Substitutions in a nanobody directed at PhoB

The target is the phosphate regulon transcriptional regulator PhoB from Gammaproteobacteria, possibly just one domain.

Target sequence: MILALHRVMTGDNPLDMGPTEFKLLHFFMTHPERVYSREQLLNHVWGTNVYVEDRTVDVHIRRLRKALEHSGHDRMVQTVRGTGYRFSTRF

Starting nanobody, numbered sequentially along the chain: EVQLVESGGGVVQPGGSLRLSCVASRITYRKKAYAWYRQTPGNQRDWLATILGHFLTLYADSVKGRFTVSRDNAKNTVYLQMNSLRPEDTALYYCRDGSKDYWGQGTLVTVSS

This is the structural model for those sequences.
Amino acid sequence: MILALHRVMTGDNPLDMGPTEFKLLHFFMTHPERVYSREQLLNHVWGTNVYVEDRTVDVHIRRLRKALEHSGHDRMVQTVRGTGYRFSTRF
Amino acid sequence: EVQLVESGGGVVQPGGSLRLSCVASRITYRKKAYAWYRQTPGNQRDWLATILGHFLTLYADSVKGRFTVSRDNAKNTVYLQMNSLRPEDTALYYCRDGSKDYWGQGTLVTVSS
Repeated sequence: MILALHRVMTGDNPLDMGPTEFKLLHFFMTHPERVYSREQLLNHVWGTNVYVEDRTVDVHIRRLRKALEHSGHDRMVQTVRGTGYRFSTRF
Repeated sequence: EVQLVESGGGVVQPGGSLRLSCVASRITYRKKAYAWYRQTPGNQRDWLATILGHFLTLYADSVKGRFTVSRDNAKNTVYLQMNSLRPEDTALYYCRDGSKDYWGQGTLVTVSS
């Protein structure tokens, strides 16, 4: 059996996160530098026909930032006030 | 225009290993995401792994611990190291530019005794 198996790695260090944070991170990594509203993120990550408040997005953004905090990669998840969120590697 | 060329596919026995390569025709962005997918006949492409720059990698549950994605910027190449191969890993393997809908032509991996 292969030693401890992790879905998310930063360099050689594993990161733990929930399934929603994983989907959100993957969406962001594949759609960088664009600003997404809470509604757009709900549609892309939770899917259409999901009855979830926009504020649920904020909860999962916070959890995603927490998961990335120790590696310093939380800085890539940016709030754009009044608009939504953006994933950026250009800082 | 970015072109992606996959290589390294072949025939291997169960339990074996292969390393696939994906060469970009030119560097467009150092911190760009690249992804590996695979496809069997009659099915949609399945996502396997994504790498952002040198520092952030994500894996599908089906391949975590067996497959490793890495990148060599000097060679404009993304690698997929596949270990502990199984017959169900038989597929056409593609790399993808994560920020655009560009695909390579694929490289065939056959896992058979």

Every structure and outcome here is a computed prediction rather than an experimental measurement.

1. The first round changes binder Tyr29 to Ile, Thr57 to Ser and Leu58 to His. Tyr29 hydrogen-bonds to target Thr89 and Arg90, Thr57 pairs backbones with target Met9, and Leu58 nestles among target Val8, Phe22, Leu25, His26 and Met29. Predicted affinity decreases sharply, leaving the starting design as the incumbent. No reliable pose emerges; a polar imidazole may suit Leu58's greasy pocket poorly.

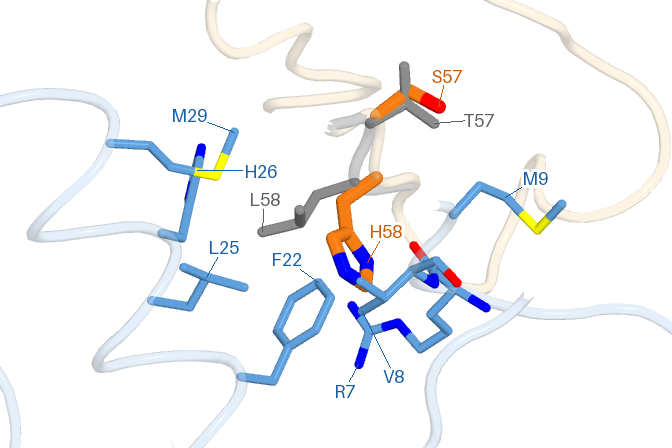
Leu58 to His and Thr57 to Ser on the earlier pose near target Met9 and Phe22, with old side chains gray, new ones orange and target residues blue. Each close-up shows one of several predicted models, with close polar atoms joined by dashes; a bond that most other predictions lack is treated as absent in the text.

2. Next come Thr50 to Arg, Leu56 to Val and Ser99 to Asn. Thr50 hydrogen-bonds to target His26, Leu56 rests on target Leu25 and Met29, and Ser99 grazes target Thr30. Predicted affinity decreases steeply, and the placement becomes uncertain. Arginine could crowd the helix, while valine may fall short of it.

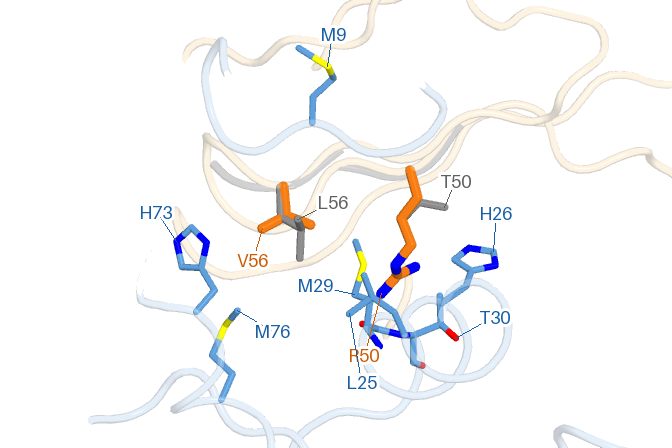
Leu56 to Val and Thr50 to Arg on the earlier pose, beside target Leu25, His26 and Met29.

3. This round combines Thr50 to Ser, Leu52 to Asp and Gly98 to Tyr. Thr50 touches target His26 and Met29, Leu52 covers target Met29, Phe87 and Thr89, and Gly98 skims target Thr30. A large decrease in predicted affinity follows, without a dependable pose. Burying a carboxylate against methionine and phenylalanine is one plausible cost.

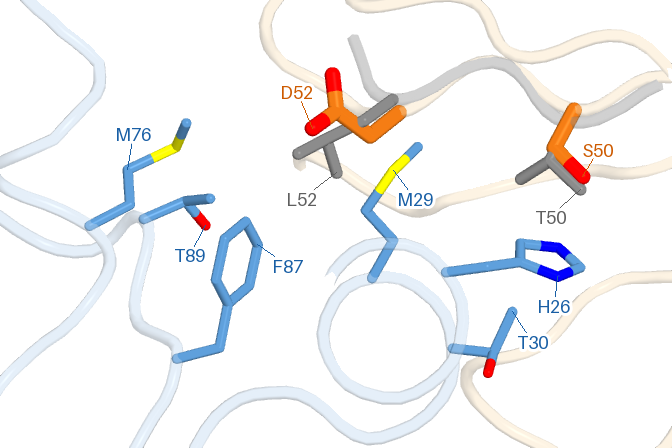
Leu52 to Asp and Thr50 to Ser on the earlier pose, near target Met29 and Phe87.

4. Tyr29 to Leu accompanies Tyr59 to Met. Tyr29 reaches target Thr89 and Arg90, while Tyr59 lies against target Arg7 and bonds to it through the backbone. Predicted affinity decreases. Met59 retains only the backbone pairing, Leu29 finds no stable partner, and binder Lys31 now sits near target Arg90. Lost contacts and like-charge repulsion may both contribute.

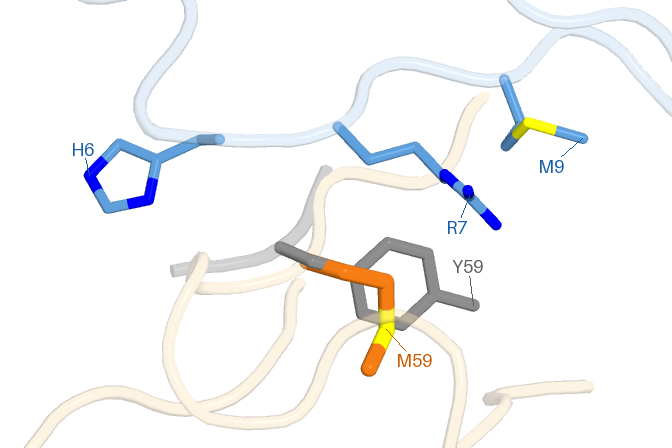
Tyr59 to Met beside target His6, Arg7 and Met9.

5. The substitutions are Tyr29 to Phe, Leu56 to Trp and Thr57 to Met. The old residues respectively contact target Thr89 and Arg90, Leu25 and Met29, and the Met9 backbone. Predicted affinity decreases greatly, and no convincing complex forms. Phenylalanine lacks tyrosine's hydrogen-bonding hydroxyl, and tryptophan may overfill the space at 56.

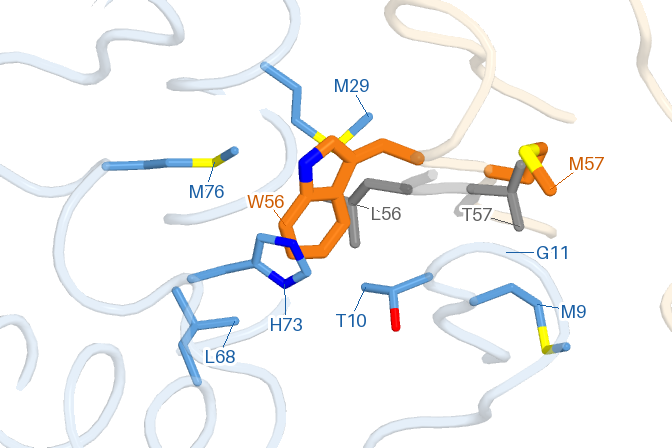
Leu56 to Trp and Thr57 to Met near target Met9, Met29 and His73.

6. Leu56 to Pro and Tyr59 to Pro replace residues that contact target Leu25 and Met29, and target Arg7, respectively. The decrease in predicted affinity is large, with no settled pose. Proline restricts the backbone and has no amide hydrogen, so it probably disrupts pairing along the target's Arg7 to Gly11 stretch.

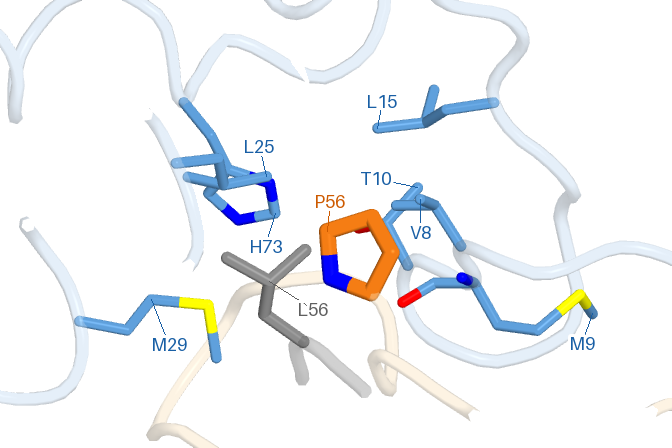
Leu56 to Pro on the earlier pose, among target Met9, Leu25 and Met29.

7. Here Tyr29 to Arg joins Leu58 to Phe and Tyr59 to Phe. Tyr29 lies on target Arg90, Leu58 fills the pocket by target Phe22, and Tyr59 meets target Arg7. Predicted affinity decreases sharply, and the binder cannot be placed reliably. Arg29 might repel target Arg90, and a ring at 58 may be too bulky.

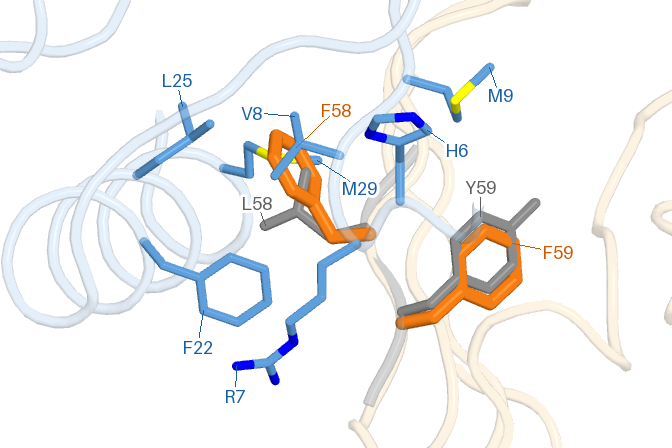
Leu58 to Phe and Tyr59 to Phe on the earlier pose, near target Arg7 and Phe22.

8. Tyr29 to Phe returns with Leu58 to Ser, altering the contact with target Thr89 and Arg90 and the pocket between target Val8 and Phe22. Predicted affinity decreases steeply, leaving no trustworthy pose. Serine would presumably leave that pocket largely empty.

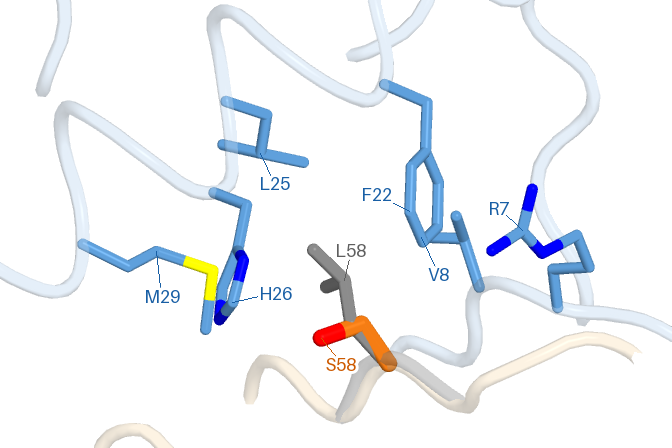
Leu58 to Ser on the earlier pose, facing target Val8, Phe22 and Leu25.

9. This round makes Phe55 to Tyr, Leu56 to Phe and Ser99 to Asn. Phe55 leans on target His73 and Met76 and bonds through its backbone to target Thr10 and Gly11; Leu56 meets target Leu25 and Met29; Ser99 brushes target Thr30. There is a large decrease in predicted affinity, and the pose is unresolved. Crowding at 56 is possible, though unproven.

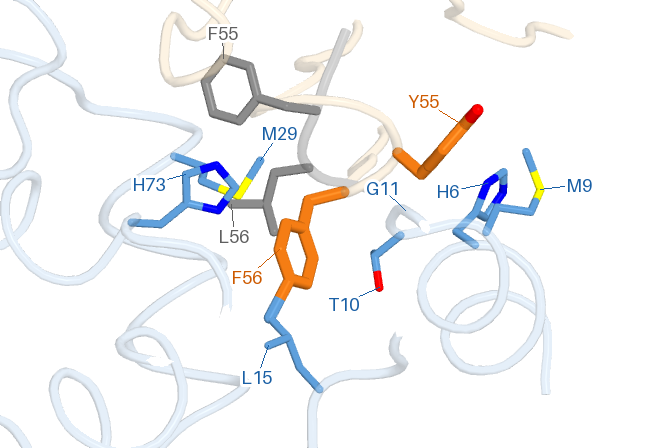
Leu56 to Phe and Phe55 to Tyr near target Gly11, Met29 and His73.

10. His54 to Ser is paired with Thr57 to Met. His54 has no persistent target contact, and Thr57 offers only its backbone to target Met9. Predicted affinity increases, and this variant becomes the incumbent. Met57 keeps the pairing and adds side-chain packing on target Met9, while Ser54 stays free and Tyr29 loses its bond to target Thr89. The added nonpolar contact probably helps, although neither substitution is tested alone.

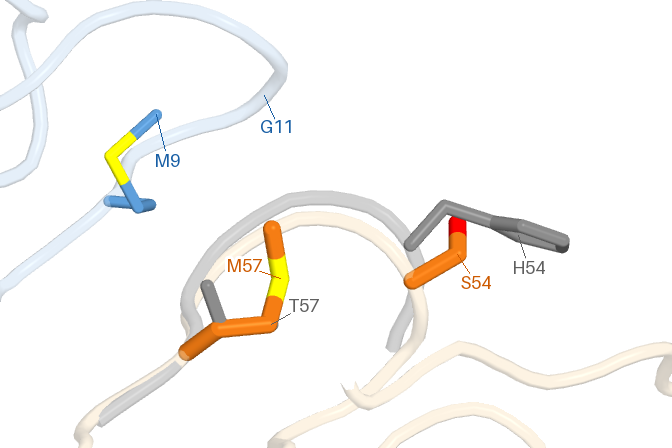
Thr57 to Met and His54 to Ser beside target Met9 and Gly11.

11. Leu52 to Thr and Gly98 to Asn follow. Leu52 sits over target Met29, Phe87 and Thr89, whereas Gly98 hardly reaches target Thr30. Predicted affinity increases, so both enter the incumbent. Thr52 touches target Met76 and Thr89, and Asn98 hydrogen-bonds to the target's Met29 backbone while contacting its Thr30 and Pro32. Binder Ser54 now bonds to target His73, though Thr50 lets go of target His26 and Phe55 of His73. The new polar contacts plausibly outweigh the losses.

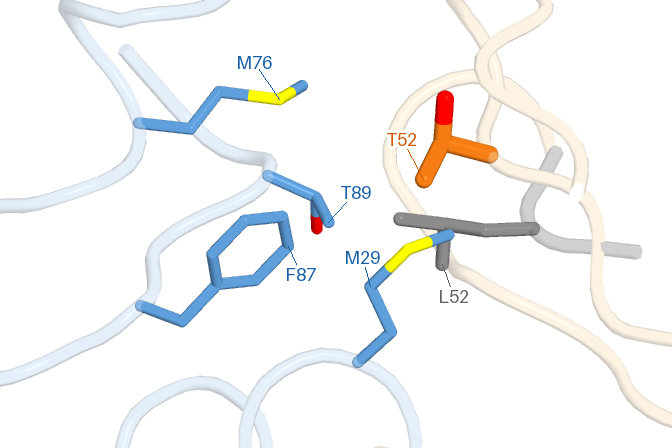
Leu52 to Thr among target Met29, Met76, Phe87 and Thr89.

12. Now come Ser54 to Gly, Leu56 to Asn and Tyr59 to Val. Ser54 bonds to target His73, Leu56 touches target Met29 and His73, and Tyr59 contacts target Ala4 and Arg7. Predicted affinity decreases greatly. The binder adopts a different pose, with Gly54 and Asn56 at the target's C-terminal Arg90 and Phe91, and Val59 disengaged. Removing both a hydrogen-bonding hydroxyl and a hydrophobic anchor may undo the original fit.

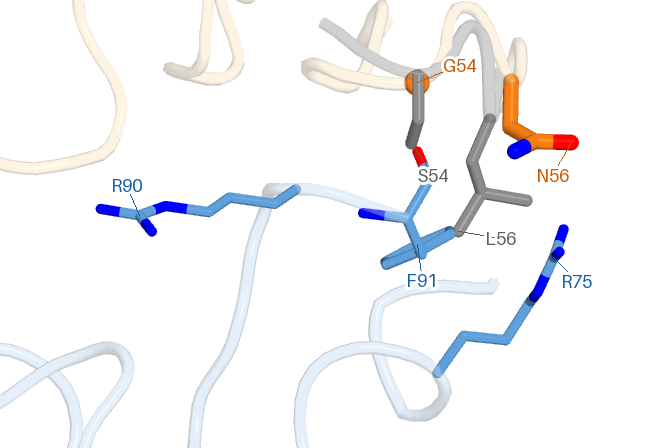
Leu56 to Asn and Ser54 to Gly near target Arg90 and Phe91, with the earlier binder overlaid on the variant's pose.

13. Thr52 to Val and Leu58 to Ile alter the residue touching target Met76 and Thr89 and the one filling the target's Phe22 pocket. Predicted affinity is essentially unchanged, and the incumbent stays. Val52 contacts target Met29, Met76 and Phe87, and Ile58 keeps the pocket contacts except target Leu25, but Ser54 releases target His73. Gains and losses may cancel, and the pocket appears to tolerate a similarly sized aliphatic group.

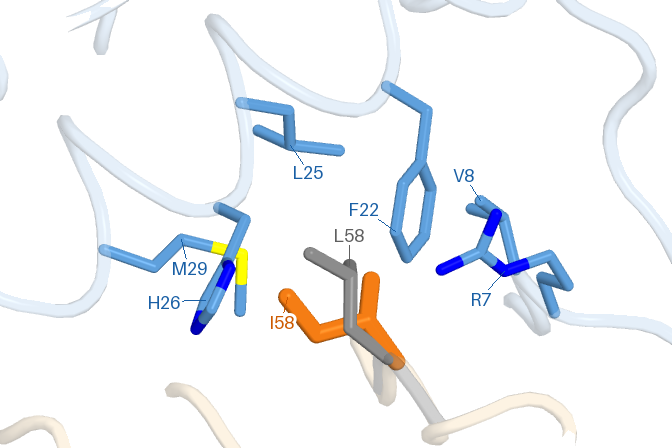
Leu58 to Ile among target Val8, Phe22, Leu25 and Met29.

14. The substitutions are Lys31 to Gly, Ala33 to Val and Tyr59 to Thr. Lys31 lies against target Arg90 and bonds through its backbone to target Thr89, Ala33 scarcely touches target Met29 and Thr89, and Tyr59 meets target Ala4 and Arg7. Predicted affinity increases, giving a new incumbent. Gly31 and Thr59 keep their backbone bonds, Val33 reaches target Met29 and Pro32, and binder Thr52 and Leu56 gain target Phe87, with Leu56 also regaining Leu25. Fuller packing and one less positive charge beside target Arg90 are likely contributors.

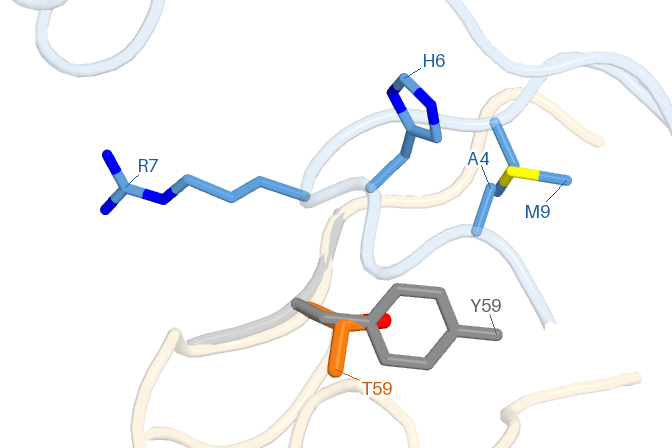
Tyr59 to Thr beside target Ala4, His6 and Arg7.

15. Leu56 to Lys comes with Met57 to Leu. Leu56 is now enclosed by target Leu25, Met29, Leu68, His73 and Phe87, and Met57 lies along target Met9 and Gly11. Predicted affinity decreases sharply, with no credible pose. Burying lysine's charge in that mostly nonpolar hollow is the likelier problem.

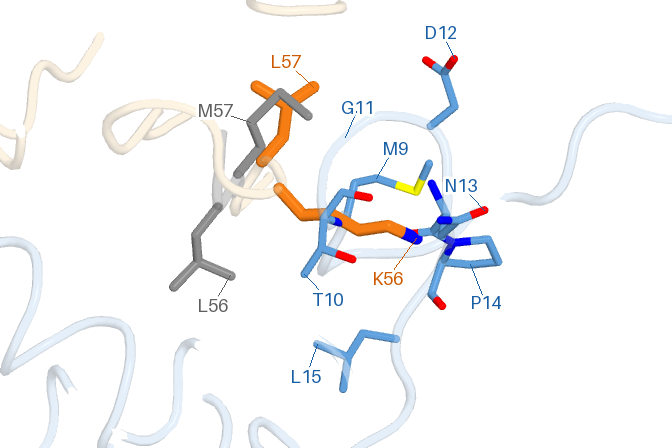
Leu56 to Lys and Met57 to Leu on the earlier pose, near target Met9 and Gly11.

16. Leu56 to Thr and Leu58 to Tyr replace both leucines that contact target Leu25 and Met29. A large decrease in predicted affinity results, and the placement is again uncertain. Threonine is probably too short and polar for one pocket, and tyrosine too large for the other.

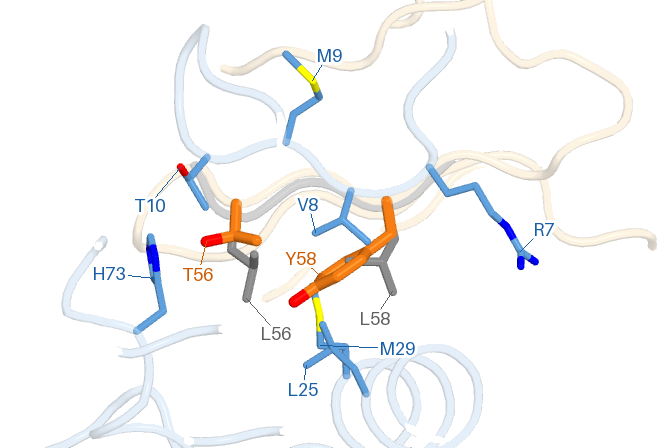
Leu58 to Tyr and Leu56 to Thr on the earlier pose, near target Val8, Leu25 and Met29.

17. This round makes Phe55 to Trp, Thr59 to Ile and Arg96 to Asp. Phe55 and Thr59 pair backbones with target Gly11 and Arg7, and Arg96 hydrogen-bonds to the backbone of target Thr30. Predicted affinity decreases. Both pairings survive and Ile59 adds packing on target Arg7, but Asp96 makes no lasting contact, Val33 loses target Met29, and Leu56 loses target Leu25 and Phe87. The missing arginine bond and looser packing may explain the decrease.

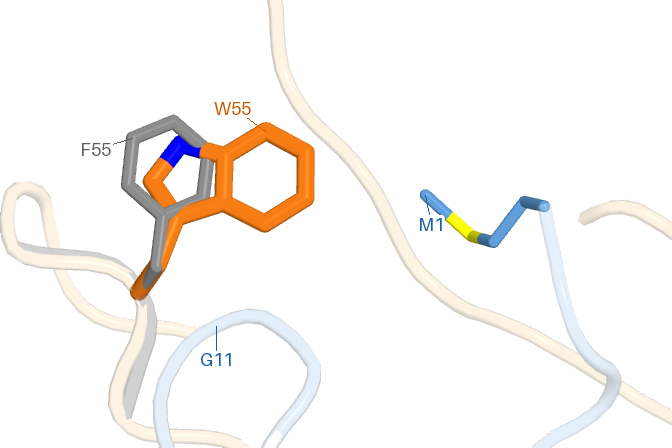
Phe55 to Trp near target Met1 and Gly11.

The best design is the incumbent from round 14, with a confidently modelled interface and a large increase in predicted affinity over the start. It carries Lys31 to Gly, Ala33 to Val, Leu52 to Thr, His54 to Ser, Thr57 to Met, Tyr59 to Thr and Gly98 to Asn.

Final sequence: EVQLVESGGGVVQPGGSLRLSCVASRITYRGKVYAWYRQTPGNQRDWLATITGSFLMLTADSVKGRFTVSRDNAKNTVYLQMNSLRPEDTALYYCRDNSKDYWGQGTLVTVSS

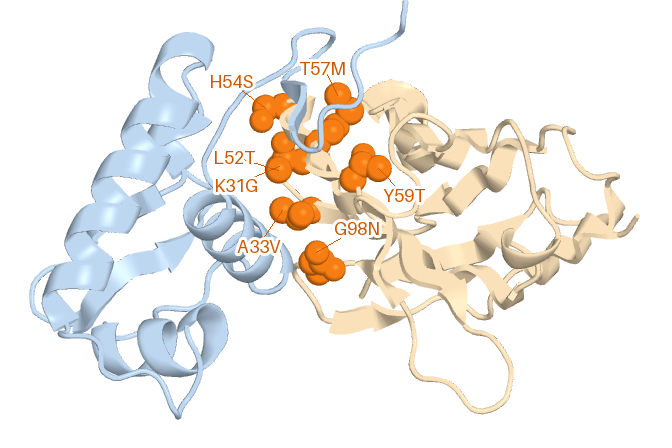
The final complex, with the target pale blue, the binder pale orange and substituted side chains as orange spheres.

The predictions favor a binder whose CDR2 backbone, at 55, 57 and 59, pairs with target Gly11, Met9 and Arg7, while medium-sized aliphatic side chains cover target Leu25 and Met29. That means leucine at 56 and leucine or perhaps isoleucine at 58. Every variant replacing Leu56 has much lower predicted affinity, although each also carries other substitutions. Met57, Val33 and Trp47 extend the nonpolar contact, and threonine fits at 52 and 59.

Around the rim, the favored design has Ser54 bonding to target His73, Arg96 and Asn98 bonding to the target's Thr30 and Met29 backbone, and Asp61 forming a salt bridge with target Arg7. The predictions argue against rings or polar groups at 56 and 58, buried charge at 52 or 56, proline in the pairing segment, and probably positive charge beside target Arg90.